The target was an iron dependent repressor N-terminal DNA binding domain protein from Eubacteriales, possibly a single domain of the full protein: MLTYAQKKYLFAIYRLGQTGGVISSSDVSRLVGVSKASTVKMTQRLSDEGYILKEPYGKISLTDAGIKASSALFSSCLILCDFLKNRVGIDEKEADEDAVRIVAQVSENTVDKLVRFALGDAVNA

The starting binder was a nanobody (VHH): QVQLVESGGGPVEAGGSLRLSCAASGRTFRILMLAWFRQAPGKEREFLSVLYIAFDEASIADSVKGRFTMSRDPAKITVYLQMNGLKPEDTAVYYCAARTSGYSLRKDKEDGYDDWGQGTQVTVSS

This is the structural model for those sequences.
Amino acid sequence: MLTYAQKKYLFAIYRLGQTGGVISSSDVSRLVGVSKASTVKMTQRLSDEGYILKEPYGKISLTDAGIKASSALFSSCLILCDFLKNRVGIDEKEADEDAVRIVAQVSENTVDKLVRFALGDAVNA
Amino acid sequence: QVQLVESGGGPVEAGGSLRLSCAASGRTFRILMLAWFRQAPGKEREFLSVLYIAFDEASIADSVKGRFTMSRDPAKITVYLQMNGLKPEDTAVYYCAARTSGYSLRKDKEDGYDDWGQGTQVTVSS
Repeated sequence: MLTYAQKKYLFAIYRLGQTGGVISSSDVSRLVGVSKASTVKMTQRLSDEGYILKEPYGKISLTDAGIKASSALFSSCLILCDFLKNRVGIDEKEADEDAVRIVAQVSENTVDKLVRFALGDAVNA
Repeated sequence: QVQLVESGGGPVEAGGSLRLSCAASGRTFRILMLAWFRQAPGKEREFLSVLYIAFDEASIADSVKGRFTMSRDPAKITVYLQMNGLKPEDTAVYYCAARTSGYSLRKDKEDGYDDWGQGTQVTVSS
């Protein structure tokens, strides 16, 4: 259901929300690295699909569905990034970038199996 | 660091129910798993359940399957342990634990978790 672009925006919105501050479309535009017009269009689509709410004064918040989707994506990124760094031997910067690419662009079933594999690699010692 | 606070413990009659809560704060975006353990006096900590953030999926230990269920409130980064059909042998201190590391997992062992709550006492009278 979520596209690569939608996942990138949800990822950015979730990160901004973790600081406890107000999430503005300007901050999202800056973090994703896209135009304000693109940000307005995508945030409207995410709102229409029930992942965010547009609040007064240009503020954005995550719905329960948005939090659930965003936290799962972010947790999967952290697990795969750590796996790539510490088990595969990829440098930190590349591992961070590639973990995001895997989670956002690879099929959900494959990501699920990869994350479970990374979590279940306790027996190889 | 993640800070974990358990609540909802207390005395309960055999056959009764309790719902425990674990509220997480601090660097909660790094949490990969949240788990419940318990420890009766003089015994080792016993694994009860784990919820995986990535899957929004809970796994329950066989010893309490059918009586205990684990769930999440995504809005507060809070997890719950619903305990039904309580027995005197369920008397213990109940602990919430979190893992923020992506290293190899030992989901049912103490050393698989990085942060722990102070615990909440559950006392089941006969």

Residues are numbered sequentially along each chain, without an antibody numbering scheme. All structures and binding outcomes here were predicted by computer, and none was measured.

The site was a largely helical surface of the target. In the starting model, the binder's CDR1 set Phe29 against target Gln18 and Phe74, and Leu32 against target Leu78 and Ile79. Its CDR2 reached both the helix carrying target Ser71 and Ser75 and the one carrying Val115, Arg116 and Leu119. Binder Asp56 and Glu57 formed salt bridges with target Lys68 and Arg116, respectively, and Arg72 of the nanobody framework hydrogen bonded to target Ser71. Each design was built on the running best, initially the starting nanobody, and compared with it.

## Design 1: I53L + G102K

I53L + G102K was predicted to weaken binding. Binder Ile53, in CDR2, had rested against target Ser71 and Ser75, while Gly102, in CDR3, had only grazed target Asp82. The variant could not be placed on the target with confidence, so its new contacts were unknown. Leucine branches differently from isoleucine, and lysine puts a long, charged side chain where there had been none. Either might have disturbed the fit, and the pair was dropped.

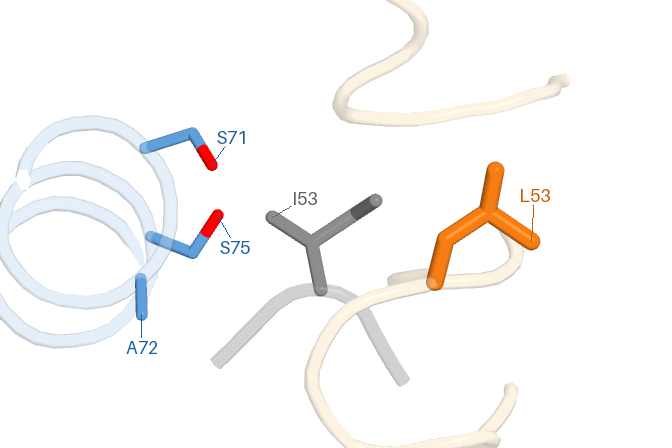
I53L near target Ser71, Ala72 and Ser75, with the old side chain in gray, the new one in orange and the target's residues in blue. These views use one predicted model apiece and draw its polar contacts as dashes; the text goes by what most predictions agree on, which may be fewer bonds.

## Design 2: F55G

F55G was predicted to destabilize the complex severely. The ring of binder Phe55, in CDR2, had lain across target Val115, Arg116 and Leu119, a patch of aliphatic side chains and the hydrocarbon stem of an arginine. With glycine there, no reliable binding arrangement emerged. Removing the ring probably uncovered this patch, and glycine may also have loosened the loop.

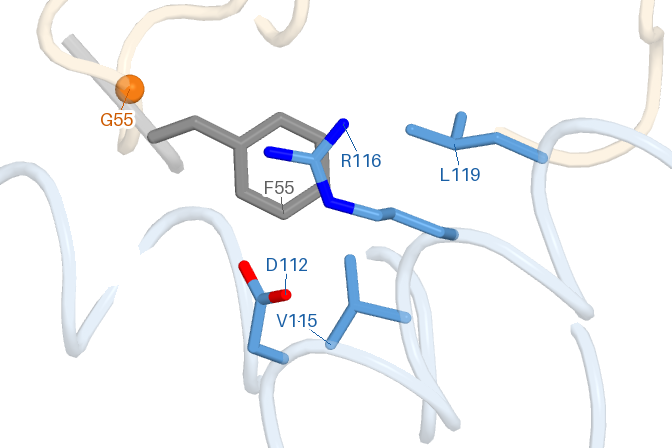
F55G laid onto the earlier design's pose, with target Asp112, Val115, Arg116 and Leu119.

## Design 3: F55I + E57Q

A large predicted weakening of binding followed F55I + E57Q, and the variant's position on the target was uncertain. Both CDR2 residues had engaged target Arg116, Phe55 by packing and Glu57 through a salt bridge. Isoleucine is hydrophobic but lacks a broad, flat face, and glutamine keeps the length of glutamate without its charge. The pair may thus have undermined both holds on that arginine, although the share of each could not be determined.

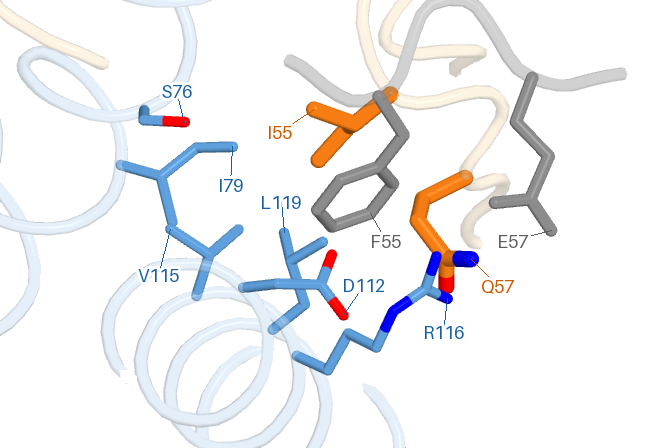
F55I + E57Q with target Ser76, Ile79, Asp112, Val115, Arg116 and Leu119.

## Design 4: T28R

T28R was predicted to be neutral. Binder Thr28, in CDR1, had made only marginal contact with target Gln18, and the longer arginine found no consistent partner. The neighboring binder Phe29 lost its packing against target Phe74 without an evident net cost. Position 28 appeared to lie at the rim of the interface, and the starting nanobody remained the running best.

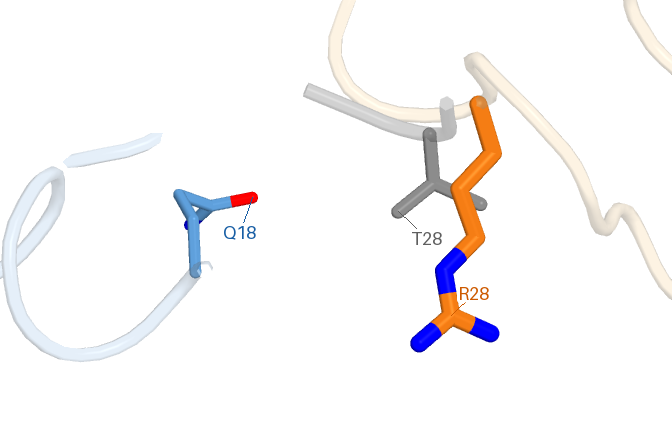
T28R beside target Gln18.

## Design 5: Y52N

Y52N was predicted to be strongly deleterious. Binder Tyr52, in CDR2, had packed against target Leu119, whereas the asparagine variant gave no trustworthy model of the complex. Asparagine can form hydrogen bonds, but it is much shorter than tyrosine and offers little nonpolar surface. The position probably needed a side chain large enough to reach the target.

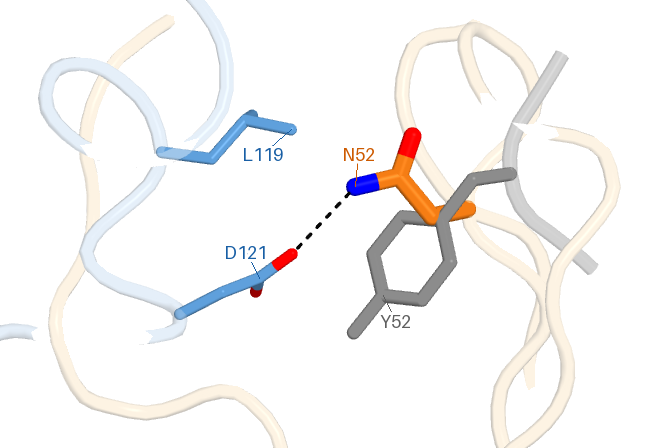
Y52N near target Leu119 and Asp121.

## Design 6: M33T + S101P

M33T + S101P was predicted to strengthen binding. At binder position 33, in CDR1, neither methionine nor threonine held a consistent contact with the target. In CDR3, Ser101 had also lacked a partner, but Pro101 settled against target Leu78 and Asp82. Proline offers a compact nonpolar ring and restricts the backbone, either of which could have helped beside that leucine. The new contacts pointed toward S101P, though this design could not separate the two substitutions. Both were carried into the new running best.

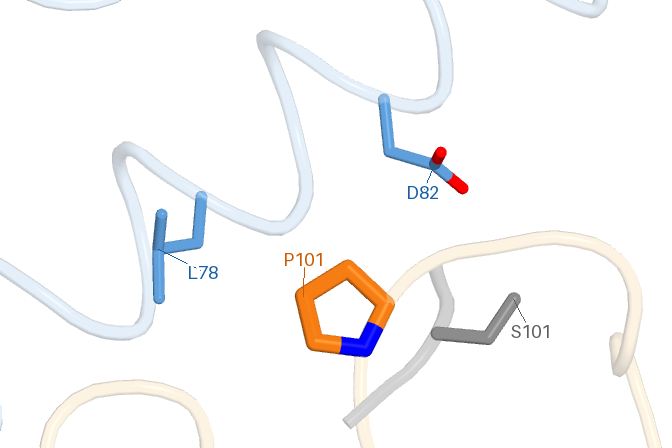
S101P with target Leu78 and Asp82.

## Design 7: L32I

L32I was predicted to stabilize the complex. Binder Ile32, in CDR1, packed against target Leu78 and Ile79, just as Leu32 had, while binder Ala54 lost a contact it had by then made with target Ser76. These contacts did not explain the gain. Branching closer to the backbone may have suited the shape of this hydrophobic patch. Ile32 was kept in the running best.

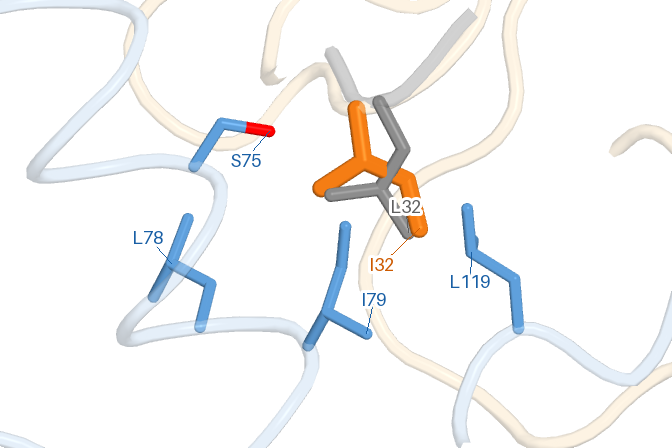
L32I among target Ser75, Leu78, Ile79 and Leu119.

## Design 8: L105F

L105F left predicted binding essentially unchanged. Binder Leu105, in CDR3, had packed against target Gly120, whereas phenylalanine only brushed target Asp121. The larger ring apparently found no hydrophobic pocket to fill near the target's C-terminus, and the substitution was not retained.

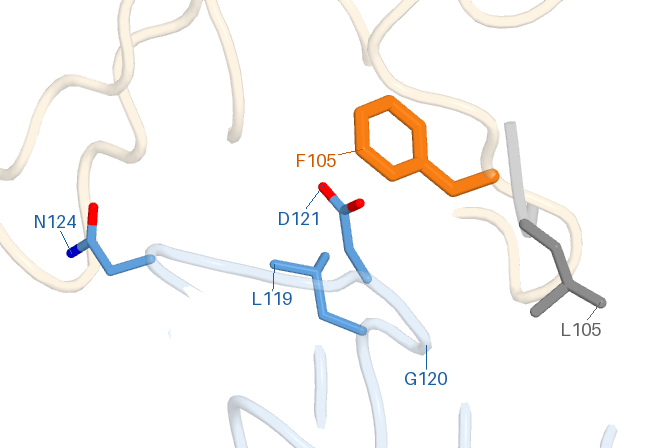
L105F near target Leu119, Gly120, Asp121 and Asn124.

## Design 9: F55E

With F55E, binding was predicted to weaken sharply. Binder Phe55 had still covered target Val115, Arg116 and Leu119, and the glutamate variant could not be positioned reliably. Glutamate might in principle pair with target Arg116, but it would also put a charge against nonpolar side chains that cannot compensate for its lost water. Along with the glycine and isoleucine variants, this suggested that the patch needed broad hydrophobic cover.

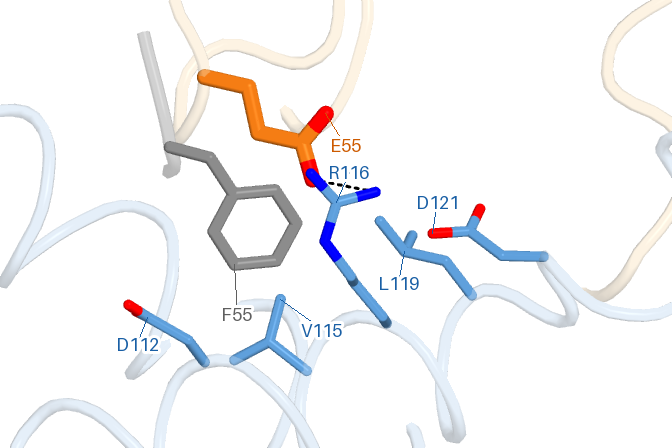
F55E with target Asp112, Val115, Arg116, Leu119 and Asp121.

## Design 10: R30K + Y52R

The predicted effect of R30K + Y52R was neutral. In CDR1, binder Lys30 skimmed target Leu78 much as Arg30 had. In the running best, binder Tyr52 had packed against target Leu119 and Asp121 and hydrogen bonded to the aspartate. Arg52 kept the Leu119 packing and formed a salt bridge with Asp121, but brought its positive charge close to target Arg116. Binder Lys107 also lost contact with Asp121.

The gains and losses may have cancelled. Unlike asparagine, arginine has a long hydrocarbon stem, which supported the idea that reach mattered at position 52. Neither substitution was carried forward.

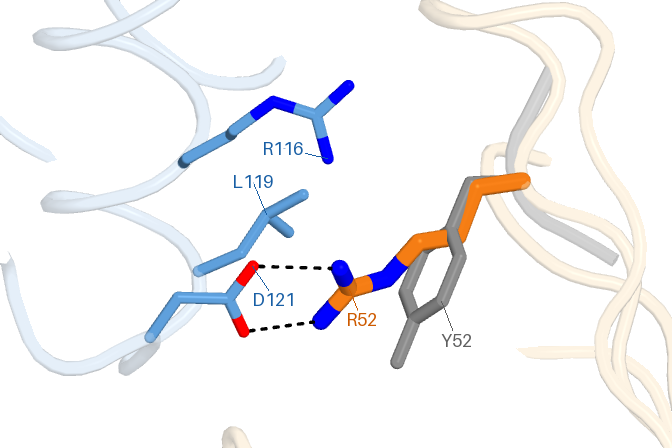
Y52R with target Arg116, Leu119 and Asp121.

## Design 11: F55L + K107G

F55L + K107G was predicted to be deleterious. Binder Leu55 still packed against target Val115 and Arg116 but no longer reached Leu119. In CDR3, Gly107 gave up the contact that Lys107 had made with target Asp121. Binder Ala54 regained its contact with target Ser76, which evidently did not compensate. Leucine thus preserved part of the phenylalanine's role, but both substitutions removed packing, so the loss could not be assigned to either alone.

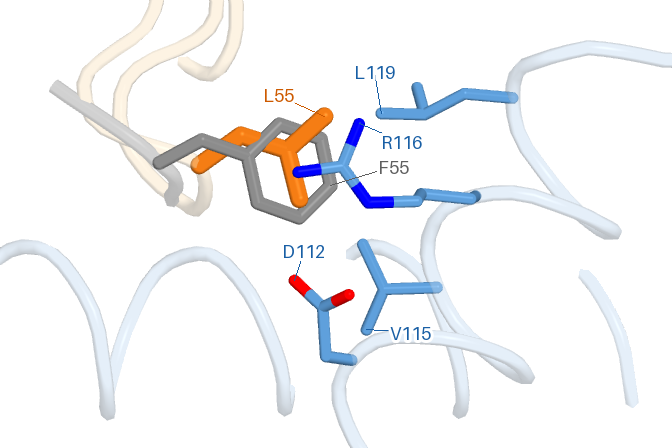
F55L against target Asp112, Val115, Arg116 and Leu119.

## Design 12: T33M

T33M, which restored the starting residue, was predicted to be beneficial. Binder Thr33 had no lasting contact with the target, whereas Met33 now packed against target Ala122. Nearby contacts shifted as well. Binder Tyr52 left target Leu119, packed against Val123 and hydrogen bonded to the backbone of Ala122. Binder Arg106 gained target Ala125, and binder Lys107 left target Asp121.

The longer, flexible methionine seemed to help the nanobody engage the target's C-terminal end. It had made no such contact in the starting design, so this role may have depended on Ile32 or Pro101. The result also suggested that S101P had supplied the gain in design 6. This design became the running best.

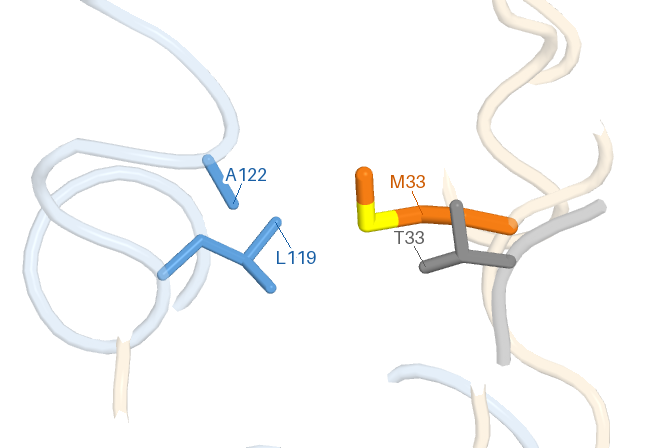
T33M near target Leu119 and Ala122.

## Design 13: L105F + K107G

L105F + K107G was predicted to destabilize the complex. In the new running best, binder Lys107 had packed against target Ala122 and Ala125 and hydrogen bonded to the backbone of Val123. Glycine kept none of this. Binder Phe105 packed against target Ala122, where Leu105 had only grazed Asp121 and Ala122, but binder Met33 lost Ala122 and Arg106 lost Ala125. The phenylalanine's local gain apparently did not offset a wider loosening around the target's tail.

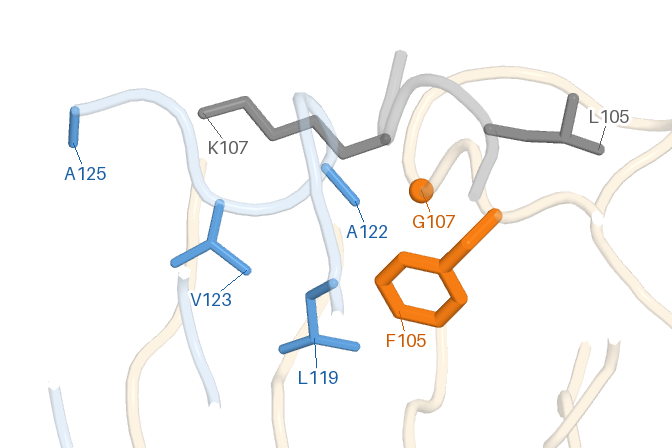
L105F + K107G with target Leu119, Ala122, Val123 and Ala125.

## Design 14: G102A + K107G

For G102A + K107G, the prediction was a marked weakening of binding. Binder Ala102 remained at the fringe of target Asp82, like the glycine before it, while Gly107 again lost the lysine's hold on target Ala122, Val123 and Ala125. Binder Met33 parted from target Ala122, and binder Tyr52 returned to target Leu119. The contacts at position 102 showed no obvious penalty, although glycine can adopt backbone angles that are costly for alanine.

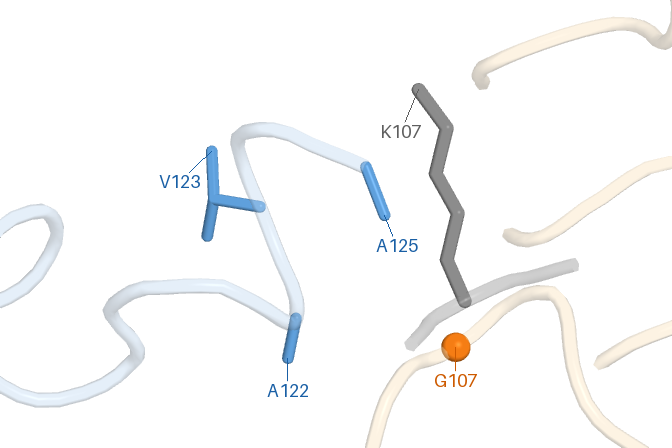
K107G beside target Ala122, Val123 and Ala125.

## Design 15: K107G

On its own, K107G was predicted to weaken binding. The binder lost the lysine's packing against target Ala122 and Ala125 and its hydrogen bond to the Val123 backbone, and binder Arg106 slipped away from Ala125. Lysine plausibly suited this tail because its stem could lie against small nonpolar residues while leaving its charged tip free for polar partners.

This substitution could account for much of the loss in design 13. The steeper fall in design 14 implied an additional cost from G102A, at least alongside K107G.

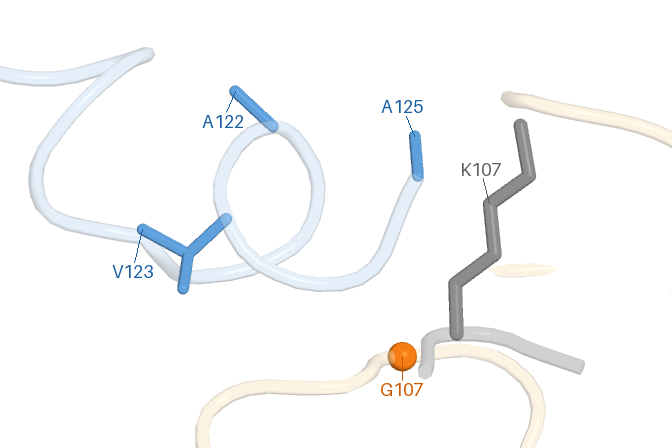
K107G with target Ala122, Val123 and Ala125.

## Design 16: P101L

P101L was predicted to have little effect on binding. Binder Pro101 had packed against target Leu78 and Asp82, but leucine made no persistent contact, and binder Lys107 lost target Ala125. The contacts did not explain why this was tolerated. The proline's packing was evidently dispensable here, so any advantage over serine may have come from loop shape or a less polar side chain. The running best kept Pro101.

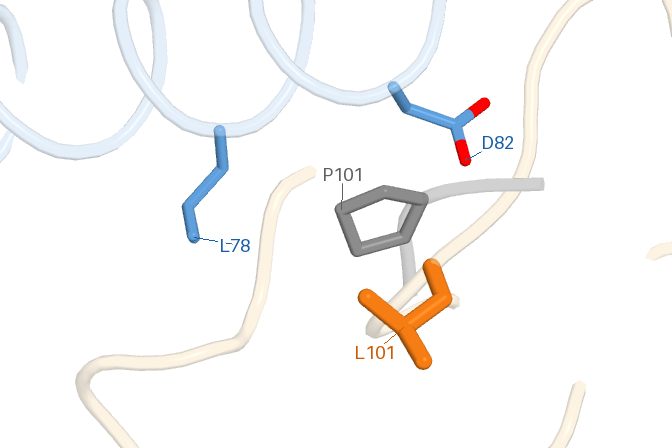
P101L near target Leu78 and Asp82.

## Design 17: R30I + A54Y

R30I + A54Y was predicted to destabilize the complex substantially. Binder Ile30, like Arg30, hardly reached target Leu78. In CDR2, Ala54 had sat against target Ser75, whereas Tyr54 extended to target Ala72, Ser76, Asp112 and Val115 and hydrogen bonded to Asp112. Meanwhile, binder Arg106 lost target Ala125, and binder Lys107 lost its hydrogen bond to the backbone of target Val123.

The bulky tyrosine may have wedged between the target's helices and shifted the nanobody, although a cost from R30I could not be excluded. A wider local footprint did not translate into better predicted binding.

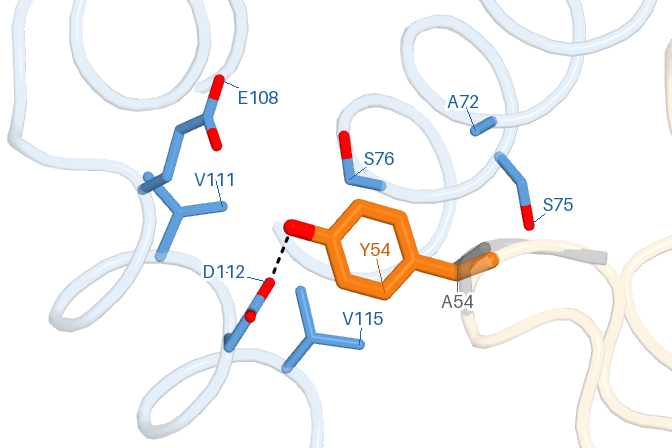
A54Y among target Ala72, Ser75, Ser76, Glu108, Val111, Asp112 and Val115.

## The resulting nanobody

The best overall was design 12, which differed from the start only by L32I + S101P, since position 33 had returned to methionine. It was predicted to bind far more strongly than the starting nanobody, and its interface was modelled with confidence.

Its sequence was: QVQLVESGGGPVEAGGSLRLSCAASGRTFRIIMLAWFRQAPGKEREFLSVLYIAFDEASIADSVKGRFTMSRDPAKITVYLQMNGLKPEDTAVYYCAARTPGYSLRKDKEDGYDDWGQGTQVTVSS

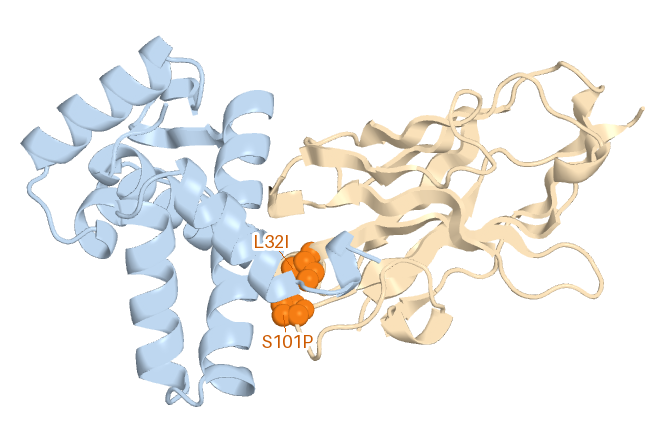
The whole final complex, with the target in pale blue, the binder in pale orange and the side chains that differ from the start as orange spheres.

## What the predictions favored

Over target Val115, Arg116 and Leu119, the predictions favored a broad hydrophobic ring at binder position 55, since every design that replaced Phe55 fared worse. They also favored a large side chain at position 52, with tyrosine retained and arginine tolerated alongside R30K. Against target Leu78 and Ile79, isoleucine was preferred to leucine at binder position 32. At position 101, proline and leucine performed similarly.

At the target's tail, from Ala122 to Ala125, the predictions favored the long side chains of binder Met33 and Lys107, with Tyr52 and Lys107 hydrogen bonding to the target backbone. The final model also retained the salt bridges from binder Asp56 to target Lys68 and from binder Glu57 to target Arg116, along with contacts from binder Phe29, Ile53 and framework Arg72 and Pro74, though none of these was tested alone. Binder positions 28 and 105 offered no gain from the residues tried.

The clearest things to avoid were glycine or glutamate at binder position 55, a short polar residue at 52, and removal of the Lys107 side chain. On evidence from paired substitutions only, the predictions also favored keeping Ala54 small and leaving Gly102 as glycine.